# Minibinder mutations against an iron-sulfur cluster assembly accessory protein

A phenylalanine on one of the target's strands marked the heart of this site, flanked by two isoleucines, with a helix and an acidic loop nearby. The target was an iron-sulfur cluster assembly accessory protein from Methanosarcinaceae, and the binder was a 73-residue miniprotein.

Target sequence: MVEITDNAAVELKALLEEQGKEGLALRVFVAGMSCCGVQYGMSLEDDISEEHDLVVEDKGLKIVMNKDDADGLSEAKIDYVDGPSGKGFIIDNQNGGGCNTSSCGGGCC

Starting binder: GDIEEATFTVEVELDDGTIKEITVTITYKKGKPSIQIYVFTIPDANGDGLWVVNIIFVIDGDKITPTVTKFKR

Predicted starting complex, target first:
Amino acid sequence: MVEITDNAAVELKALLEEQGKEGLALRVFVAGMSCCGVQYGMSLEDDISEEHDLVVEDKGLKIVMNKDDADGLSEAKIDYVDGPSGKGFIIDNQNGGGCNTSSCGGGCC
Amino acid sequence: GDIEEATFTVEVELDDGTIKEITVTITYKKGKPSIQIYVFTIPDANGDGLWVVNIIFVIDGDKITPTVTKFKR
């Protein structure tokens, strides 16, 4: 099951409220591939297909993903961090690999 | 009212002054508002860490407004 932290949920709800778009779902999707691994995206939208999508509710959010992607996204974790270098969302997925200095072989990304 | 694509290129400056270019192609439905958040990981130029880049697209009709933020993990 994809996981979303309290911090991420708060920030996503704040975005929805700022845009006046309550009731939208959060779609998690694979945005692409790089030599650093799978790249992910999220979309706040209302376009849900019962035939093609899996829906999970957590922390007051409706989380949506394509059924074909569900196994690969089952270990994904959506977080929001506020650190000394800045703030932003993180999408970690142990199934999707990652970018680190040893594994990229130089010139990745 | 069809599915549209748009391609954006953003530049991200790393600690050593190196500029990395990120190209993002987004897909959206014309006339349907949405907010898309893309999360990229870039190794630091010296290999000492990872930069996380968020590109947030506010999509409102034909208007797509990108916002770029970054932080180091």

All structures and binding changes described here were model predictions, not experimental observations. Each variant was built on, and compared with, the best design so far, called the reference. Mutations always refer to the binder, whose third strand initially paired with the target's backbone at Tyr40, Met42 and Leu44.

## I35V, I37F, N54P and K72M

Binder Ile35 lay against target Leu15, Gln19 and Leu44, and Ile37 against target Met42 and Phe89. Binder Asn54 and Lys72 hydrogen-bonded with target Phe89 and Ser85, respectively. Predicted affinity fell sharply. Phe37 reached target Leu12 and Leu15, but Val35 lost the helix, and both hydrogen bonds disappeared. Those losses probably outweighed the added packing, though no single mutation could be blamed.

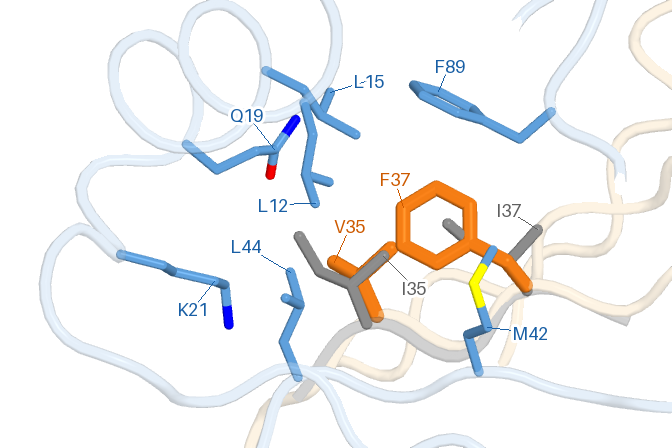
I37F and I35V near target Leu12, Leu15, Met42, Leu44 and Phe89, with old side chains gray, new ones orange and target residues blue. The close-ups each come from a single predicted structure, whose polar contacts are dashed; the text goes by what most predictions agree on, which may be fewer bonds.

## G1S, K32R, V39I and T67R

Binder Gly1 and Thr67 had no steady contacts, Lys32 formed a salt bridge with target Asp46, and Val39 touched target Phe89 and Ile91. This variant was predicted to bind more tightly and became the reference. Arg32 bridged target Asp46 and Asp47, Ile39 added target Ile90, and Arg67 paired with target Glu18, while Ser1 stayed uninvolved. Binder Thr69 and Lys70 also gained hydrogen bonds to the backbone of target Lys87. Charge pairing and fuller hydrophobic packing may both have helped.

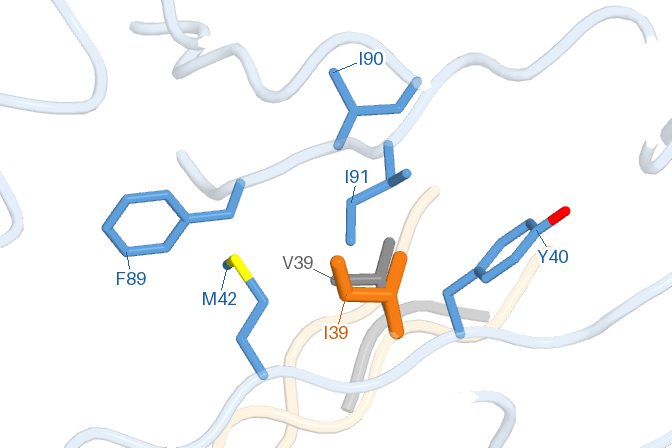
V39I beside target Tyr40, Met42, Phe89, Ile90 and Ile91.

## I35F and F71Y

Binder Ile35 sat between the target's helix and Leu44, while Phe71 covered target Val81, Gly86 to Gly88, and Ile90. The pair gave a predicted loss. Phe35 additionally reached target Leu16 and Leu26, but Tyr71 left target Ile90 and binder Arg32 lost target Asp47. The larger ring at 35 may have shifted the neighboring loop, or the hydroxyl at 71 may have suited its nonpolar surroundings poorly.

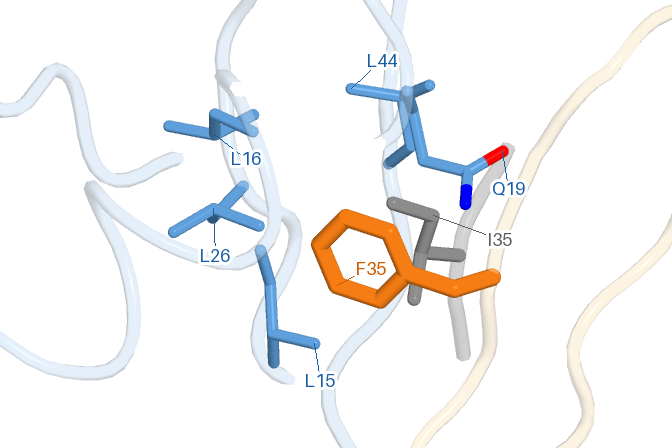
I35F among target Leu15, Leu16, Gln19, Leu26 and Leu44.

## I39S and P43Q

Binder Ile39 contacted target Phe89, Ile90 and Ile91 and bonded to the backbone of target Tyr40; binder Pro43 touched target Cys109. Predicted affinity decreased. Both replacements only grazed the target, and the backbone bond was gone. Serine was probably too small and polar for this hydrophobic patch, although Gln43 could have contributed.

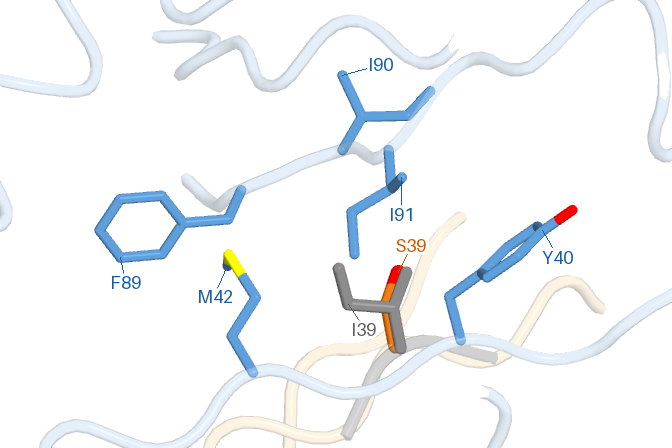
I39S with target Tyr40, Met42 and Phe89 to Ile91.

## I37K

Binder Ile37 rested against target Met42 and Phe89. With lysine there, the design was much less likely to bind, by the model. Lys37 kept both contacts and the backbone bond to Met42, but binder Ile35, Val58 and Arg67 all lost contacts with the target's helix. The likely cost was burying a charge among hydrophobic side chains.

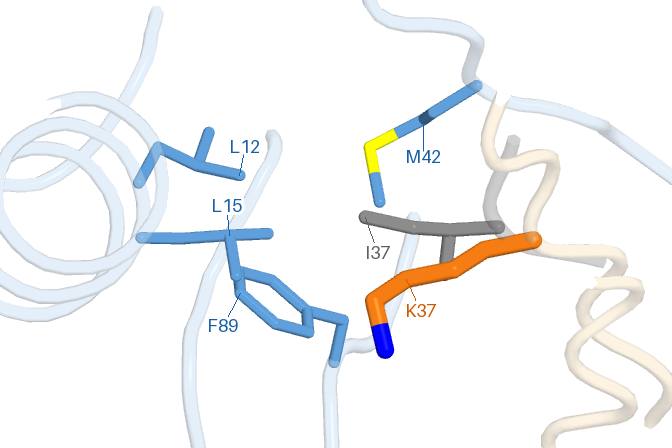
I37K facing target Leu12, Leu15, Met42 and Phe89.

## T27R

Binder Thr27, on the second strand, had no steady contact with the target. Predicted affinity increased, and the mutation was carried forward. Arg27 made no steady contact either, so the contacts did not explain the gain. Long-range attraction to the acidic target was one possibility.

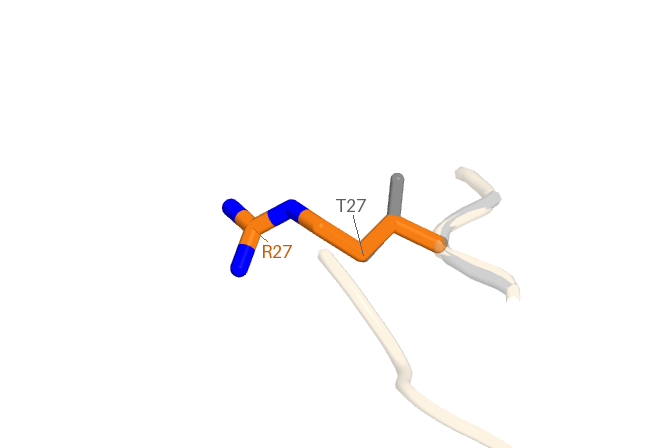
T27R, with no target residue close enough to be drawn.

## R32M and I35L

Binder Arg32 paired with target Asp46 and Asp47, and Ile35 touched target Leu15, Gln19 and Leu44. The variant was predicted to bind more weakly. Uncharged Met32 merely leaned on Asp46. Leu35 kept Leu15 and its backbone bond to Leu44 but lost the other packing. Either the missing charge or leucine's different branching could have been responsible.

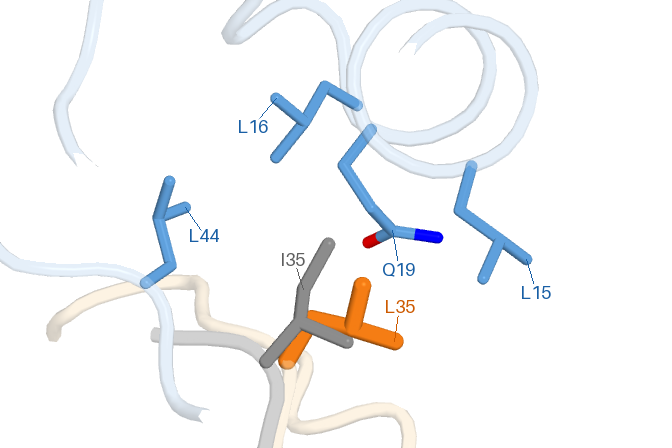
I35L next to target Leu15, Leu16, Gln19 and Leu44.

## R32K and F40Y

Binder Arg32 bridged the target's acidic loop, and binder Phe40 lay against target Gln39. Predicted affinity was essentially unchanged, and the reference was kept. Lys32 only brushed target Asp46, whereas Tyr40 added a hydrogen bond to Gln39. The effects may have cancelled, or both may have been small.

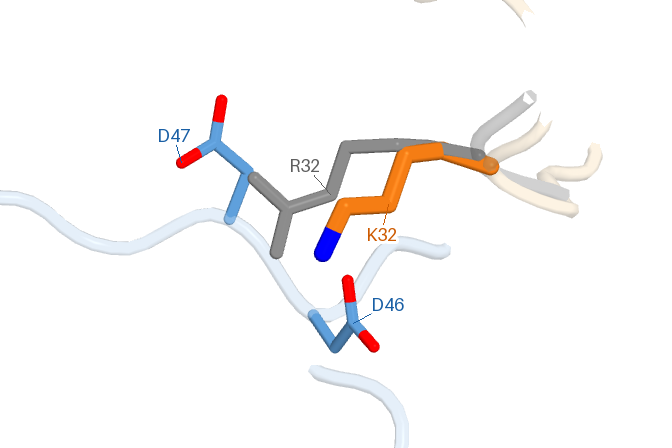
R32K near target Asp46 and Asp47.

## K70Y

Binder Lys70 shared a backbone hydrogen bond with target Lys87. Tyrosine brought a predicted loss. That bond vanished, along with the one from binder Thr69, and Tyr70 made only glancing contact with target Ser85 and Gly86. The ring seemed to disturb this edge of the interface without finding useful packing.

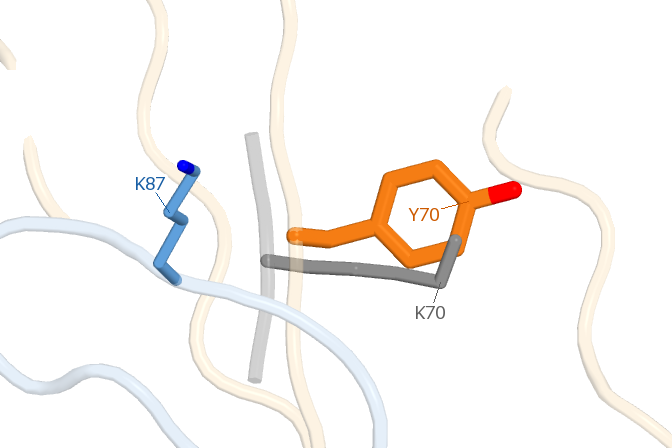
K70Y beside target Lys87.

## Y38K and I42M

Binder Tyr38 lay over target Phe29 and Ala31, while binder Ile42 had no steady partner. By the model, this variant was less likely to bind. Neither new side chain made a lasting contact, pointing to the lost aromatic packing as the probable cause.

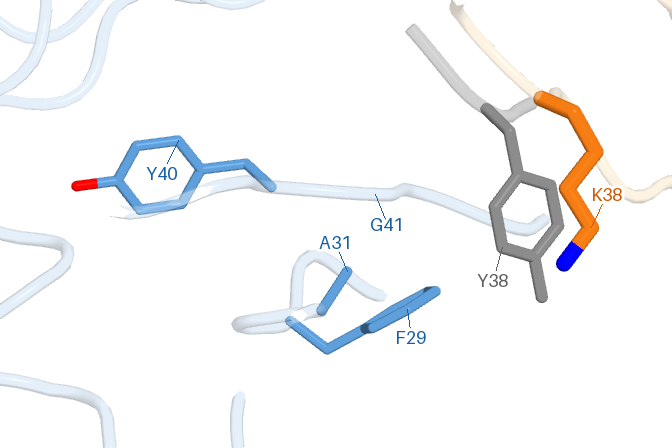
Y38K with target Phe29, Ala31, Tyr40 and Gly41.

## Y38E and T69N

Here the ring covering target Phe29 and Ala31 was replaced together with binder Thr69, which bonded to the backbone of target Lys87. Predicted affinity fell. Both new residues hardly met the target, and binder Ile39 lost its backbone bond to target Tyr40. Like lysine, glutamate appeared a poor substitute for a ring on this nonpolar surface, though neither was tested alone.

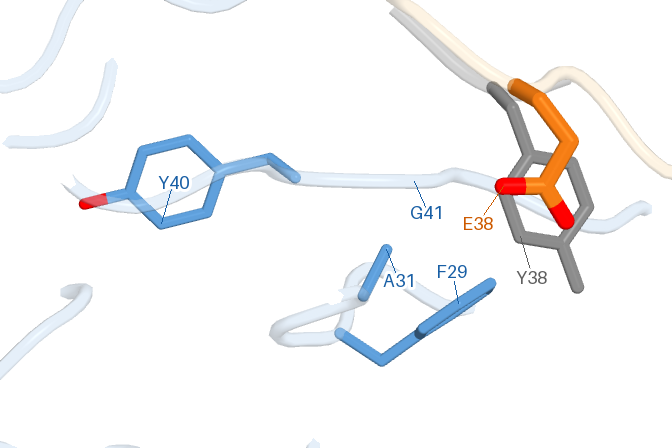
Y38E opposite target Phe29, Ala31, Tyr40 and Gly41.

## R67W

Binder Arg67 formed a salt bridge with Glu18 on the target's helix. The tryptophan variant was predicted to bind more weakly. Trp67 found no steady partner, suggesting that the position benefited from charge pairing rather than bulk.

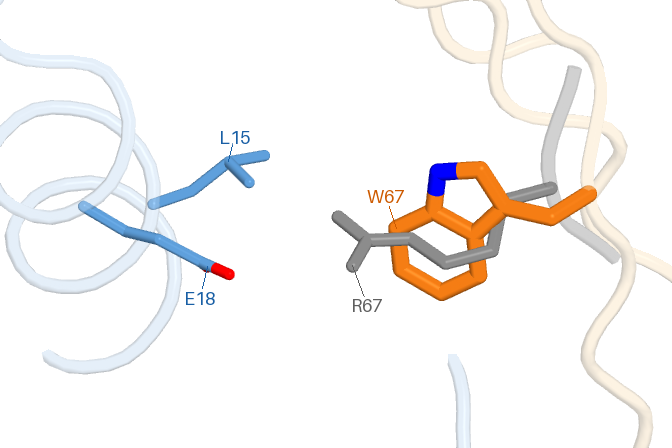
R67W near target Leu15 and Glu18.

## Q36L, N54T, T69D and K70Y

Binder Gln36 touched target Ser43, and Asn54 contacted target Gly88 and Phe89. Binder Thr69 and Lys70 both bonded to target Lys87. Together the mutations decreased predicted affinity. Leu36 added target Phe29, and Thr54 kept the hydrogen bond to Phe89 but left Gly88. Asp69 lost its bond, while Tyr70 retained its own this time, so tyrosine did not always break it. Binder Arg32 also lost target Asp47. The cost may have been spread across these changes.

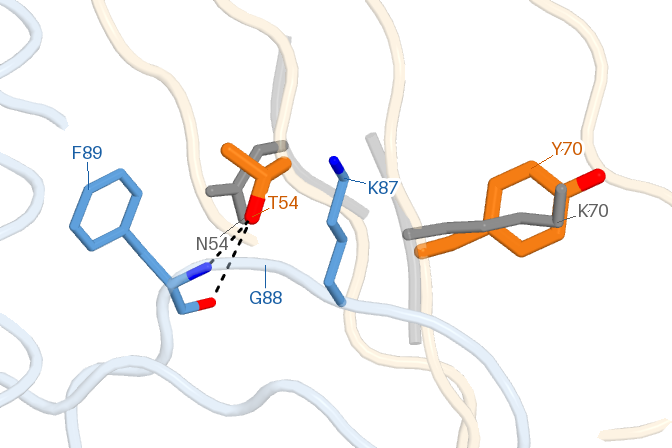
N54T and K70Y along target Lys87, Gly88 and Phe89.

## K72W

The backbone of binder Lys72 hydrogen-bonded to target Ser85. The result with tryptophan was a predicted loss. That bond survived, but the one between binder Lys70 and target Lys87 did not. The bulky ring may have nudged the binder's last strand out of line.

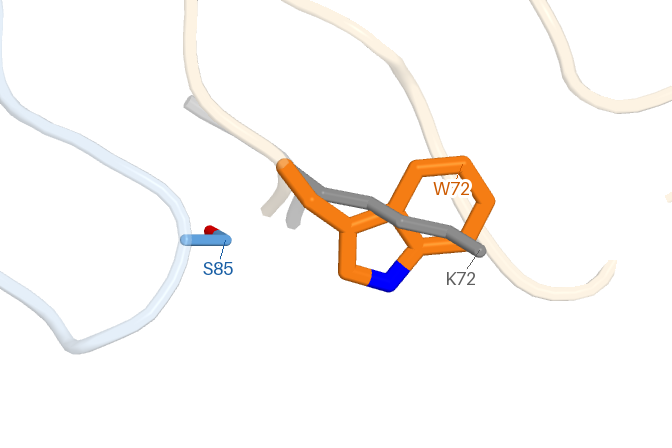
K72W beside target Ser85.

## I35V, Q36H, F40L and K72R

Binder Ile35 touched target Leu15, Gln19 and Leu44; binder Gln36, Phe40 and Lys72 met target Ser43, Gln39 and Ser85, respectively. Predicted affinity decreased steeply. His36 and Arg72 preserved the old contacts, but Leu40 scarcely reached Gln39 and Val35 again lost the helix. Both variants containing I35V had large predicted losses, suggesting that valine was too short, although each carried other mutations.

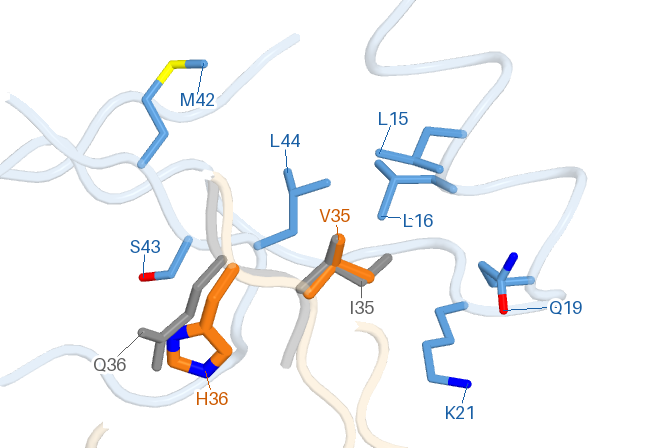
I35V and Q36H with target Leu15, Gln19, Ser43 and Leu44.

## Y38Q, I39P, I56N and F71W

Binder Tyr38, Ile39 and Phe71 covered hydrophobic patches around target Phe29, Phe89 and Val81, respectively, while Ile56 had no steady contact. The variant was far less likely to bind, by the model. It could not be placed on the target with confidence, so new contacts could not be read. Proline lacks the backbone NH used in strand pairing, making I39P a plausible but unproven cause.

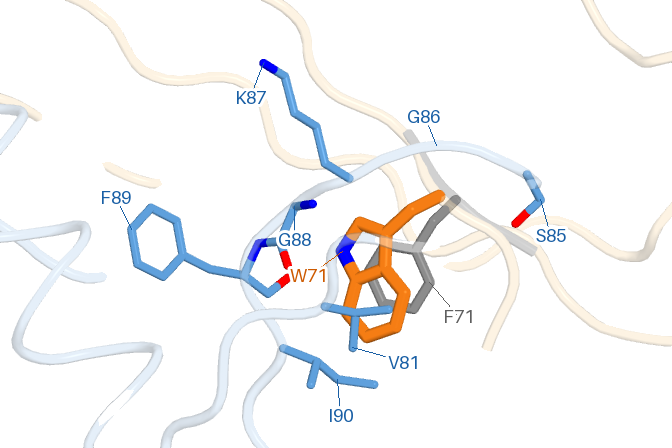
F71W near target Val81 and Ser85 to Ile90, with the variant laid onto the earlier design's pose.

## F40H and K70Q

Binder Phe40 rested against target Gln39, and Lys70 bonded to the backbone of target Lys87. Predicted affinity rose, making this the new reference. His40 hydrogen-bonded to Gln39, and Gln70 kept the backbone bond. Histidine may have suited its polar partner, or removing a positive charge near Lys87 may have helped. Tyr40 had also bonded to Gln39 without a net gain, so that bond was not clearly the explanation.

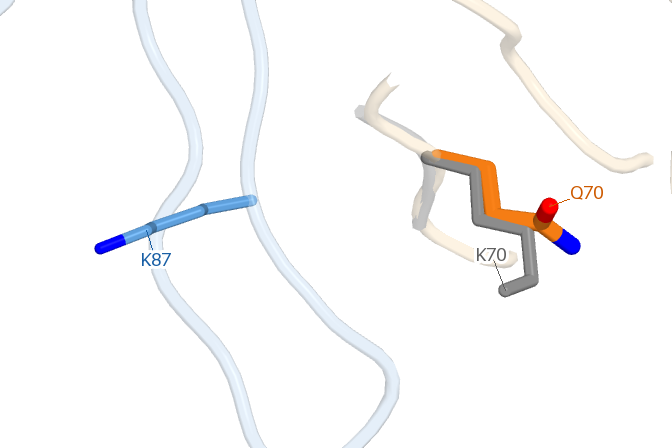
K70Q next to target Lys87.

## P33G and H40Q

Binder Pro33 lightly touched target Lys21 and Leu44, and His40 bonded to target Gln39. This pair was predicted to bind more weakly. Gln40 kept the hydrogen bond, but salt bridges from binder Arg32 to target Asp47 and from binder Asp60 to target Lys21 were lost. Flexible glycine may have loosened the loop carrying Arg32.

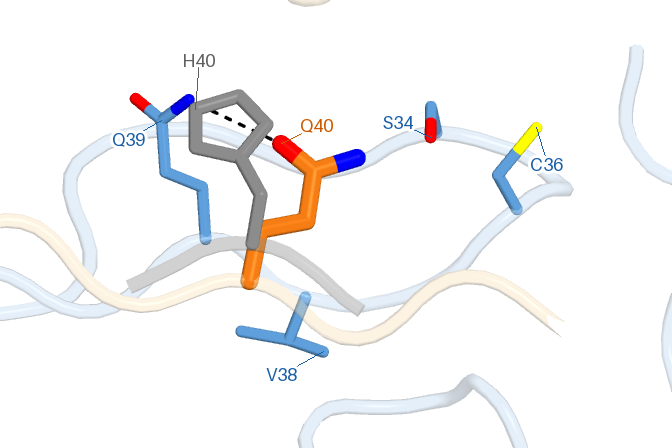
H40Q near target Ser34, Cys36, Val38 and Gln39.

## F71E

Binder Phe71 spanned target Val81, Gly86 to Gly88, and Ile90. With glutamate, predicted affinity fell. Glu71 lost Gly88 and Ile90, and binder Arg73 also left Ile90. A charged side chain probably could not replace the ring's flat, hydrophobic surface.

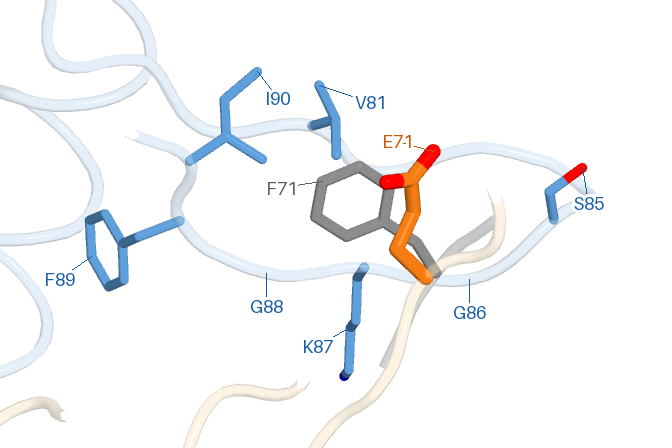
F71E against target Val81 and Ser85 to Ile90.

## The resulting design

The best design overall was the reference reached with F40H and K70Q, which also carried G1S, T27R, K32R, V39I and T67R. It was predicted to bind far more tightly than the starting binder, with a confidently modelled interface.

Final binder: SDIEEATFTVEVELDDGTIKEITVTIRYKKGRPSIQIYIHTIPDANGDGLWVVNIIFVIDGDKITPRVTQFKR

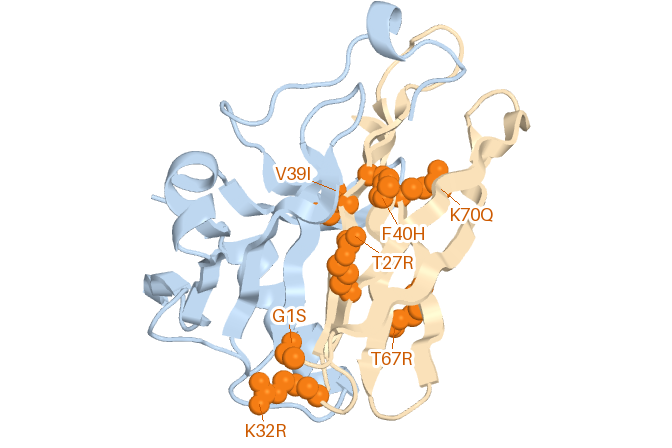
The whole final complex, with the target pale blue, the binder pale orange and side chains that differ from the start as orange spheres.

## What the target wants from a binder

The predictions favored a binder strand paired with target Tyr40, Met42 and Leu44 and lined with hydrophobic side chains. Isoleucine suited binder position 35 against the target's helix, 37 against target Met42 and Phe89, and 39 against target Phe89 to Ile91. Aromatic rings were favored at binder position 38, over target Phe29, and at 71, over target Val81 and Ile90.

Around this core, the model preferred polar partners: binder Arg32 for target Asp46 and Asp47, Arg67 for target Glu18, and His40 for target Gln39. Binder Asn54, Thr69, Gln70 and Lys72 supplied hydrogen bonds along target Ser85 to Phe89. Many of these preferences came from combined mutations and were less certain individually.

The predictions argued most clearly against a charge at binder position 37, glutamate at 71, and bulky aromatics at 67, 70 or 72. More tentatively, they disfavored resizing Ile35, making positions 38 or 39 charged or small and polar, and putting proline at the hydrogen-bonding positions 39 and 54.